The starting design is an antibody Fv modelled against a thioredoxin domain-containing protein from unclassified Betaproteobacteria. It sits across a helix of the target, the loop that follows and the next strand, with both VH and VL taking part. The structures here are predictions, and every effect on binding is calculated from them rather than measured.

Target sequence: MGEALKRNDGLLVICLCAAWCYVCNDFQPVVARMALADGANRYLWLDIEDDAALADDIEIDNFPTFAVYRGGESLFFGVTRAQEGAVARTIAALAQSDARPIEVPEAVAKLPAALASATQSG

Starting design: VH: QVQLQESGPGLVKPSETLSVTCTVSGGSISSSNYYWGWIRQPPGKGLEWIGSIYNGDITFYNPSLKSRVTISVDTSKNQFSLKLSSVTAADTAVYYCARRKVELDGKILEGSSNYFDHWGQGTLVTVSS VL: DIQMTQSPSTLSASVGDSVTITCRASQSIRSLLAWYQQKPGKAPKLLIYKASSLQSGVPSRFSGSGSGTEFTLTISSLQPDDFATYYCQQYYTAPYTFGQGTKLEIK

Predicted structure:
Amino acid sequence: MGEALKRNDGLLVICLCAAWCYVCNDFQPVVARMALADGANRYLWLDIEDDAALADDIEIDNFPTFAVYRGGESLFFGVTRAQEGAVARTIAALAQSDARPIEVPEAVAKLPAALASATQSG
Amino acid sequence: QVQLQESGPGLVKPSETLSVTCTVSGGSISSSNYYWGWIRQPPGKGLEWIGSIYNGDITFYNPSLKSRVTISVDTSKNQFSLKLSSVTAADTAVYYCARRKVELDGKILEGSSNYFDHWGQGTLVTVSS
Amino acid sequence: DIQMTQSPSTLSASVGDSVTITCRASQSIRSLLAWYQQKPGKAPKLLIYKASSLQSGVPSRFSGSGSGTEFTLTISSLQPDDFATYYCQQYYTAPYTFGQGTKLEIK
Repeated sequence: MGEALKRNDGLLVICLCAAWCYVCNDFQPVVARMALADGANRYLWLDIEDDAALADDIEIDNFPTFAVYRGGESLFFGVTRAQEGAVARTIAALAQSDARPIEVPEAVAKLPAALASATQSG
Repeated sequence: QVQLQESGPGLVKPSETLSVTCTVSGGSISSSNYYWGWIRQPPGKGLEWIGSIYNGDITFYNPSLKSRVTISVDTSKNQFSLKLSSVTAADTAVYYCARRKVELDGKILEGSSNYFDHWGQGTLVTVSS
Repeated sequence: DIQMTQSPSTLSASVGDSVTITCRASQSIRSLLAWYQQKPGKAPKLLIYKASSLQSGVPSRFSGSGSGTEFTLTISSLQPDDFATYYCQQYYTAPYTFGQGTKLEIK
């Protein structure tokens, strides 16, 4: 985890969802298939309740919410449509070399580092 | 040590369905820690990825074969299987099952690691009249 | 589909030689390339992943390099056990395709 998060040329794609959300439950297999097809990027599925130690400070108004990073820098944070095509187009745009870092809430900005610490200790 | 062993029919007639089974020992087929895949090699030729299964139920197939391929799991026997329908002589090949370890826990879906670090011995299936 | 082209198709060398095998991708795959060794009648064996990372248990005389579209596998100080066919594989995007192979033969 920690070494993979330091790569500058691939994206870290985090989907924030909840097990009680029907949209999330239907969408999770779609994200898994996208991950299997996309060798260039890494995909994480975080459940806001099961993973509260990581997600508790992140304000999420609706599902699914994506946070996307390159080299630890935030490129995207927002709600998306739960459709493969919509998410794939967003990821493709963010994968371009001209995608620029954005300002995000501190909890979102720190999420890659928090993930690296959690996997190293665990 | 995980070990993989293919078993197959040896000979299949054209237009029938080819079926090969991989038996896994030393690990669980249902583990979220592994991708399980099928690769084939026609005699004297190169390797072709057929498809993979993850977590017992998430499948992904080579688009060139998708209309004819099914990969399934039998957890009670710790096996996964390949079925290829409507075969022709072009489907004659050694069929390998293989595995890739997911480097992180099962919460991370790592599609970026679709290479295979353990392979079975392979089983030749010939499609002939 | 990303086409992977290996060169040469066949390579003759002697024990103790150093050899280089090249793999070219039809588009950039960054560093998402694996190398496999296959002996007759045997399954492929993973040697290298991420273009240059050596798989556990593989001798250090094997090394890989490259990124983008051009990759090399170098075997220094060839041993009798190294005469085999070598395949590269991209895993940048599905379908995950292999090169056609390079057969390394004893001179």

Residues are numbered sequentially along each chain, not by an antibody scheme. VH Tyr35 in CDR-H1, with Ile58 and Phe60 in CDR-H2, covers the target helix at Ala32, Leu36 and Ala37. CDR-H3 runs beside the strand, where VH Lys107 and Leu109 make backbone hydrogen bonds with target Trp45 and Tyr43, respectively. VL holds the end of the helix and the loop, largely through hydrogen bonds from its Tyr92, Ala94 and Tyr96 to the target backbone.

The first design mutates VH phenylalanine 60 to leucine, and predicted affinity increases sharply. Both side chains lie against target Leu36 and Ala37, so the contacts alone do not explain the gain. A smaller, branched side chain may fit the helix end more comfortably in this setting while keeping the contact hydrophobic. This becomes the working design, against which the next mutation is judged.

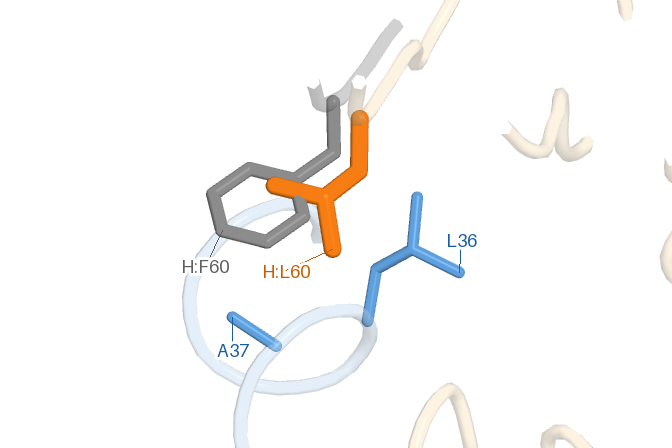
VH phenylalanine 60 to leucine beside target Leu36 and Ala37, with the old side chain gray, the new one orange and target residues blue. Here and below, any dashes link polar atoms that lie close in one sampled model; the discussion ignores those that don't recur across predictions.

Changing VH leucine 109 to valine leaves the modelled interaction about as strong as before. The backbone hydrogen bond to target Tyr43 disappears, the valine only grazes target Leu44, and VH Ile58 loses contact with target Pro29. These losses cost little, which suggests that this hydrogen bond is dispensable. The working design is unchanged.

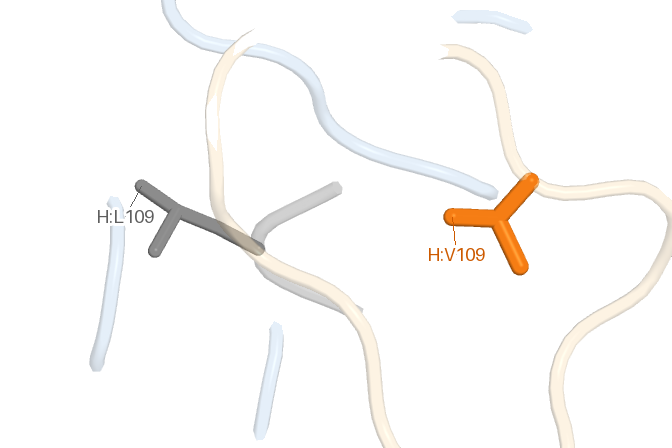
VH leucine 109 to valine, with the old binder laid onto the new pose and no target residue near enough to draw.

VH serine 112 to tyrosine is neither favored nor disfavored by the calculation. Serine, in CDR-H3, skims target Asp38, Gly39, Asn41 and Arg42, whereas tyrosine reaches far enough to rest on Arg42. Aromatic rings often pair well with arginine, but an added contact need not be a net gain. Serine stays.

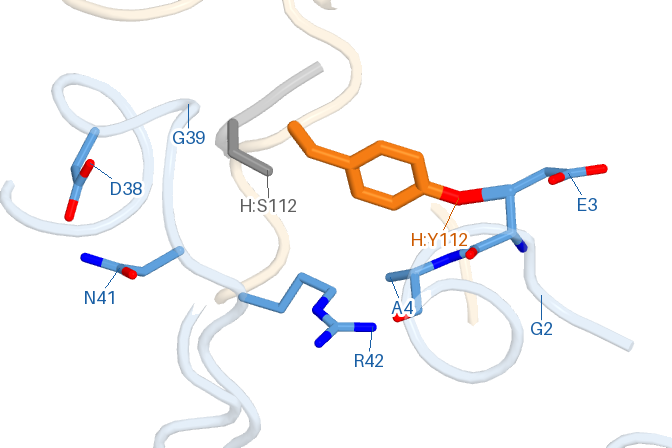
VH serine 112 to tyrosine, with target Gly2 to Ala4, Asp38, Gly39, Asn41 and Arg42.

With VH leucine 104 mutated to tyrosine, predicted affinity holds level. The leucine touches target Thr119, near the C terminus, while the tyrosine finds no consistent partner. Elsewhere, VH Leu109 picks up target Ala35. The side chain at VH 104 probably contributes little, and the mutation is not kept.

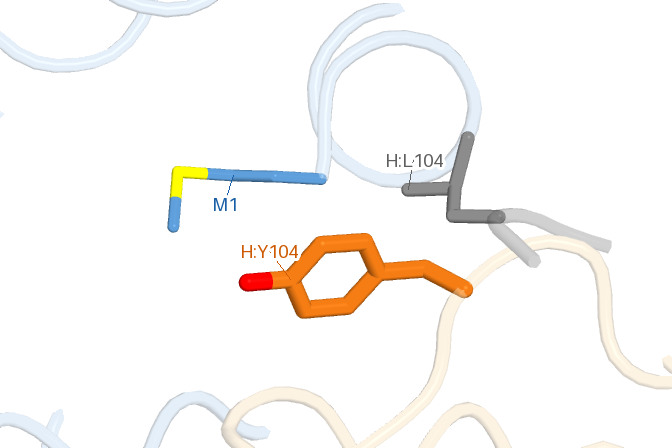
VH leucine 104 to tyrosine near target Met1, with the old binder superimposed on the new pose.

The next design combines VH serine 52 to tryptophan with VH lysine 107 to leucine, and it underperforms badly in silico. In the working design, VH Ser52 just reaches target Leu36, and VH Lys107 brushes target Leu44 and Trp45. The mutant cannot be placed reliably on the target, so it offers no new contacts to interpret. Tryptophan might crowd the helix, or losing the lysine might remove a useful charge near the target's acidic residues, but the two effects cannot be separated. Both mutations are dropped.

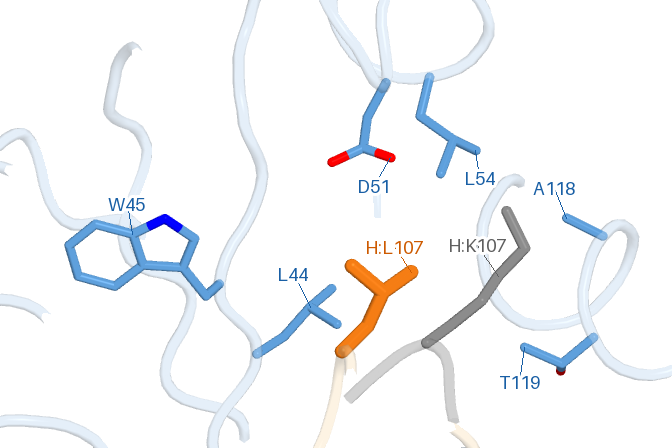
VH lysine 107 to leucine, with target Leu44, Trp45, Asp51, Leu54, Ala118 and Thr119.

When VH isoleucine 108 is changed to leucine, the modelled interaction gets weaker. Either isomer rests on target Leu44, and the visible losses are on the other chain. VL Thr93 and Ala94 both give up hydrogen bonds to the backbone of target Ala37, and VL Ala94 no longer sits against that residue. Moving a branch point in CDR-H3 may shift how the whole Fv is seated in this design. The working design keeps isoleucine.

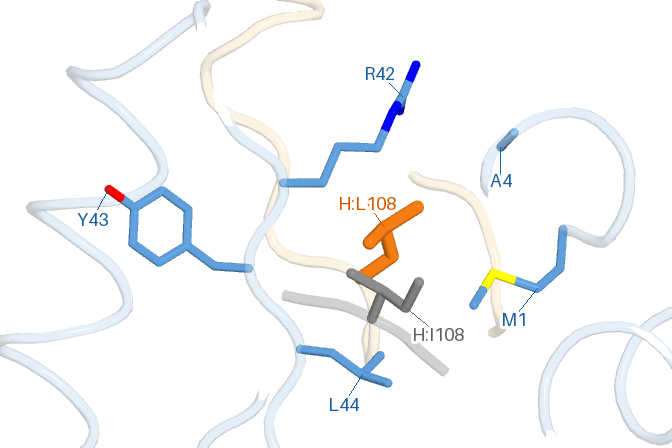
VH isoleucine 108 to leucine among target Met1, Ala4, Arg42, Tyr43 and Leu44.

VL tyrosine 96 to tryptophan, in CDR-L3, is favored by the calculation. Tyrosine hydrogen bonds to the backbone of target Leu36 and Ala37, and tryptophan replaces those bonds with packing against the same residues. The broader indole ring plausibly covers this nonpolar helix end better. A hydrogen bond at an interface must also compete with water, so giving one up can cost less than it seems. VL Trp96 joins VH Leu60 in the working design.

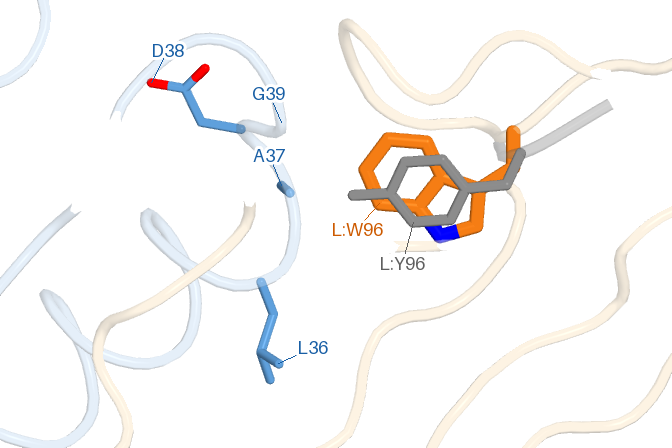
VL tyrosine 96 to tryptophan beside target Leu36, Ala37, Asp38 and Gly39.

Mutating VH leucine 60 to aspartate brings a large decrease in predicted affinity. Aspartate forms a salt bridge with target Arg33 but abandons the leucine's contacts with target Leu36 and Ala37. VH Val102 now reaches that Leu36, while VL Arg30 loses both its packing and its hydrogen bond at target Ala40. The likely lesson is that a salt bridge cannot repay the cost of putting a charge where a hydrophobic side chain covered the helix. Leucine is retained.

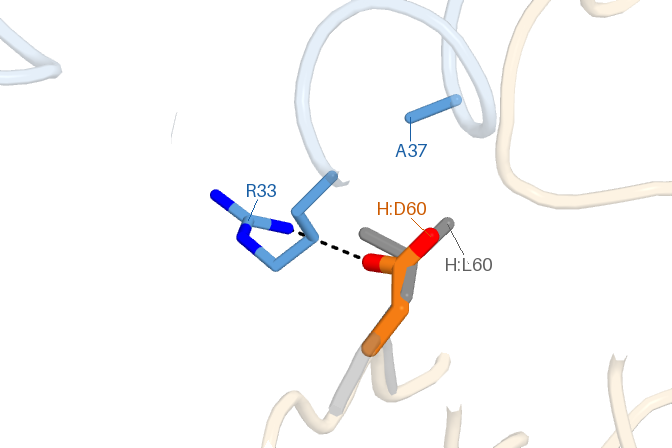
VH leucine 60 to aspartate with target Arg33 and Ala37, the old binder overlaid on the new pose.

The design carrying VH leucine 109 to proline outperforms the working design in silico. Leucine contacts target Ala32 and Ala35 and makes a backbone hydrogen bond with target Tyr43. Proline, which has no amide hydrogen to donate, loses that bond and settles against target Ala32 and Leu36.

The rest of CDR-H3 changes partners too. VH Asp105 takes over from VH Glu110 in a salt bridge with target Arg42, and VH Lys107 leaves target Asp51 and gains contacts with target Gln28 and Trp45. Valine also lost the hydrogen bond but brought no benefit, so the gain may come from proline's constrained backbone favoring a better-fitting loop shape. The proline is carried forward.

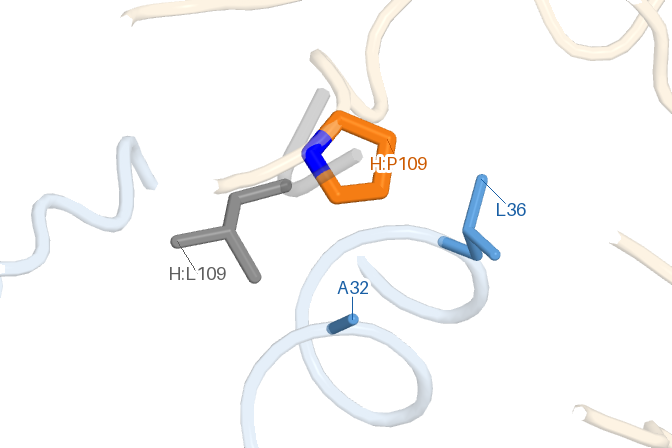
VH leucine 109 to proline beside target Ala32 and Leu36, with the old binder laid onto the new pose.

VL arginine 30 to serine, in CDR-L1, makes little difference to predicted affinity. Arginine lies against target Ala40 and hydrogen bonds to its backbone, whereas serine makes no lasting contact. VH Leu60 also slips off target Leu36. The contacts do not explain why these losses are tolerated, and with no gain the working design keeps arginine.

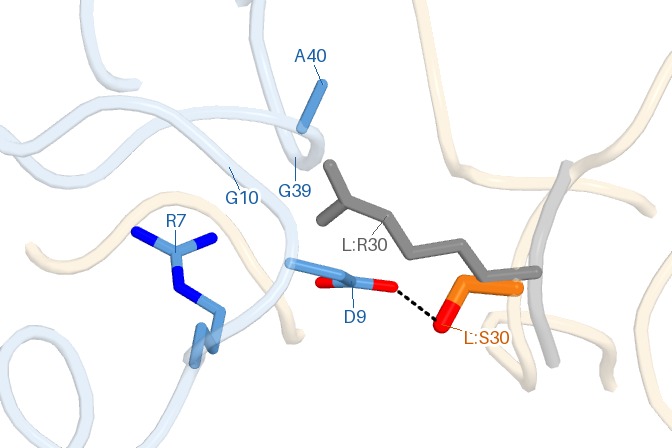
VL arginine 30 to serine, with target Arg7, Asp9, Gly10, Gly39 and Ala40.

Pairing VH lysine 107 to histidine with VH serine 112 to tyrosine gives a design that performs on a par with the working design in silico. The lysine contacts target Gln28 and Trp45 and forms a salt bridge with target Asp50. Histidine stays on Trp45, rests against Asp50 and hydrogen bonds to target Asp51. The tyrosine reaches target Ala4 and Arg42, where serine only skimmed Gly39, and VH Ile108 gains target Gln28. The salt bridge appears replaceable, although opposing effects of the two mutations could be cancelling. Neither is adopted.

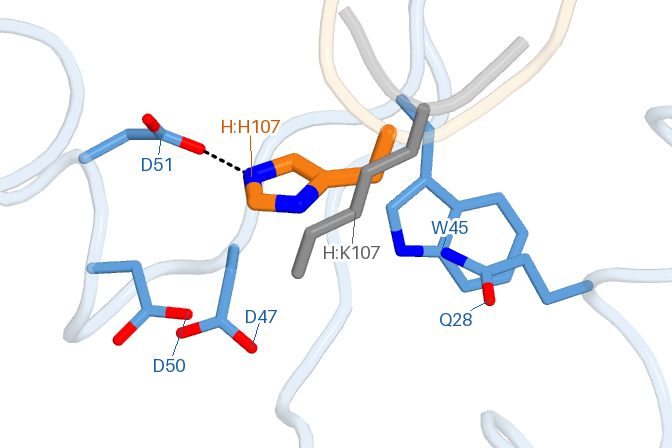
VH lysine 107 to histidine among target Gln28, Trp45, Asp47, Asp50 and Asp51.

With VH tyrosine 35 to leucine and VH isoleucine 108 to leucine together, the modelled interaction gets stronger. Each position keeps its partners: VH 35 lies on target Leu36, and VH 108 sits between helix and strand, touching target Val31, Ala32, Tyr43, Leu44 and Trp45. VH Lys107 loses target Gln28, and VL Tyr92 loses a backbone hydrogen bond to target Ala40, so the contacts give no clear reason for the gain.

Leucine at VH 108 was disfavored alone, but that was before VL Trp96 and VH Pro109, when the position packed only against target Leu44. Its new surroundings may suit leucine, or the mutation at VH 35 may outweigh a continuing cost. Neither can be credited separately, and both enter the working design.

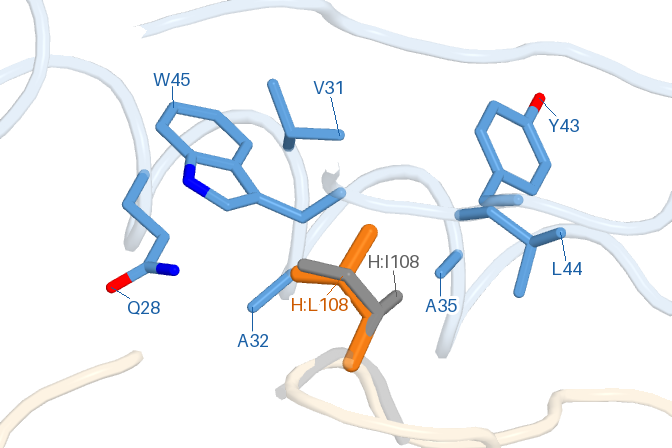
VH isoleucine 108 to leucine, with target Gln28, Val31, Ala32, Ala35 and Tyr43 to Trp45.

VH leucine 60 to tyrosine, made alongside VH aspartate 105 to glutamate, leaves predicted affinity essentially unchanged. Tyrosine covers target Arg33, Leu36 and Ala37 just as leucine does. Glutamate preserves the salt bridge to target Arg42 and the contact with target Leu44 while adding packing against Arg42, and VL Tyr92 regains its bond to target Ala40. An aromatic ring is thus tolerated at VH 60 in this combination, which cautions against reading the earlier gain from leucine as a strict size limit. The working design stays as it is.

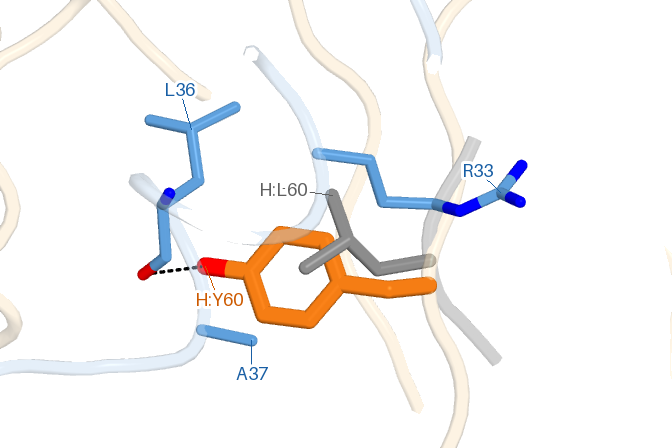
VH leucine 60 to tyrosine beside target Arg33, Leu36 and Ala37.

For VL threonine 93 to serine, the calculation shows no real preference. Threonine makes only glancing contact with target Ala37 and Asp38, and serine with Ala37 alone. The missing methyl group presumably buries little surface, and threonine is kept.

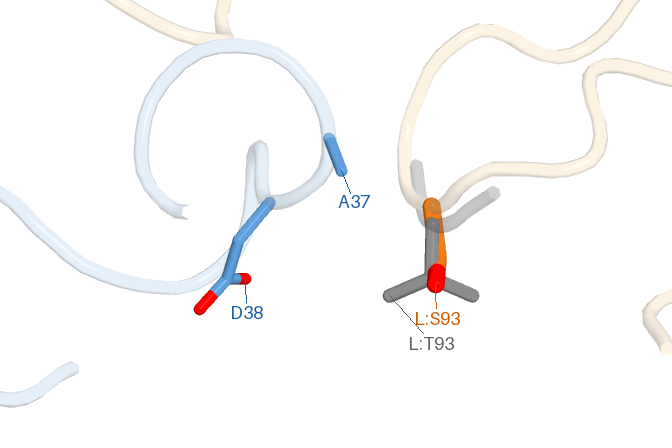
VL threonine 93 to serine near target Ala37 and Asp38.

The best design overall carries VH Leu35, Leu60, Leu108 and Pro109 together with VL Trp96. It far outperforms the starting design in silico, and its interface is predicted with confidence.

Final design: VH: QVQLQESGPGLVKPSETLSVTCTVSGGSISSSNYLWGWIRQPPGKGLEWIGSIYNGDITLYNPSLKSRVTISVDTSKNQFSLKLSSVTAADTAVYYCARRKVELDGKLPEGSSNYFDHWGQGTLVTVSS VL: DIQMTQSPSTLSASVGDSVTITCRASQSIRSLLAWYQQKPGKAPKLLIYKASSLQSGVPSRFSGSGSGTEFTLTISSLQPDDFATYYCQQYYTAPWTFGQGTKLEIK

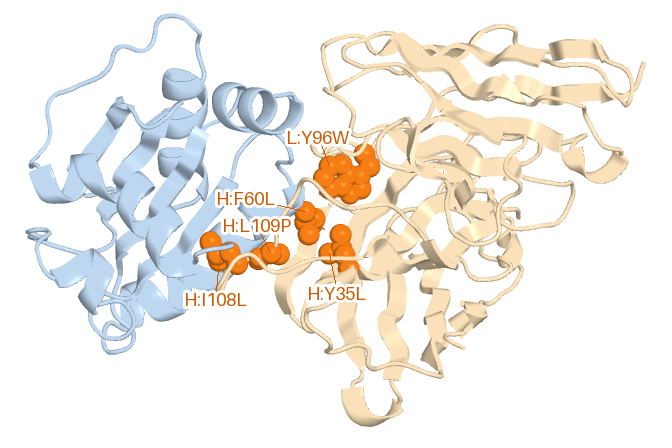
The whole final complex, with the target pale blue, the binder pale orange and the side chains that differ from the start as orange spheres.

The predictions favor a binder that covers the target helix around Leu36 and Ala37 with hydrophobic side chains. Leucine at VH 60 and tryptophan at VL 96 each help individually, and VH Leu35 and Tyr54 complete the cover. In CDR-H3, they favor proline at VH 109 against target Ala32 and Leu36, next to an aliphatic residue at VH 108 that fits between helix and strand. The leucines at VH 35 and 108 are supported only as a pair.

Around this core, the favored design places an acidic side chain at VH 105 by target Arg42, and at VH 107 a residue that can lie on target Trp45 while making a polar contact with Asp50 or Asp51. VL Tyr92 and Ala94 supply backbone hydrogen bonds to target Gly39 and Ala37. The mutations tried at VH 104, VH 112, VL 30 and VL 93 offer no predicted gain. The calculations argue against trading hydrophobic cover at VH 60 for a negative charge, against combining tryptophan at VH 52 with leucine at VH 107, and against assuming that a conservative swap at VH 108 is harmless in every setting.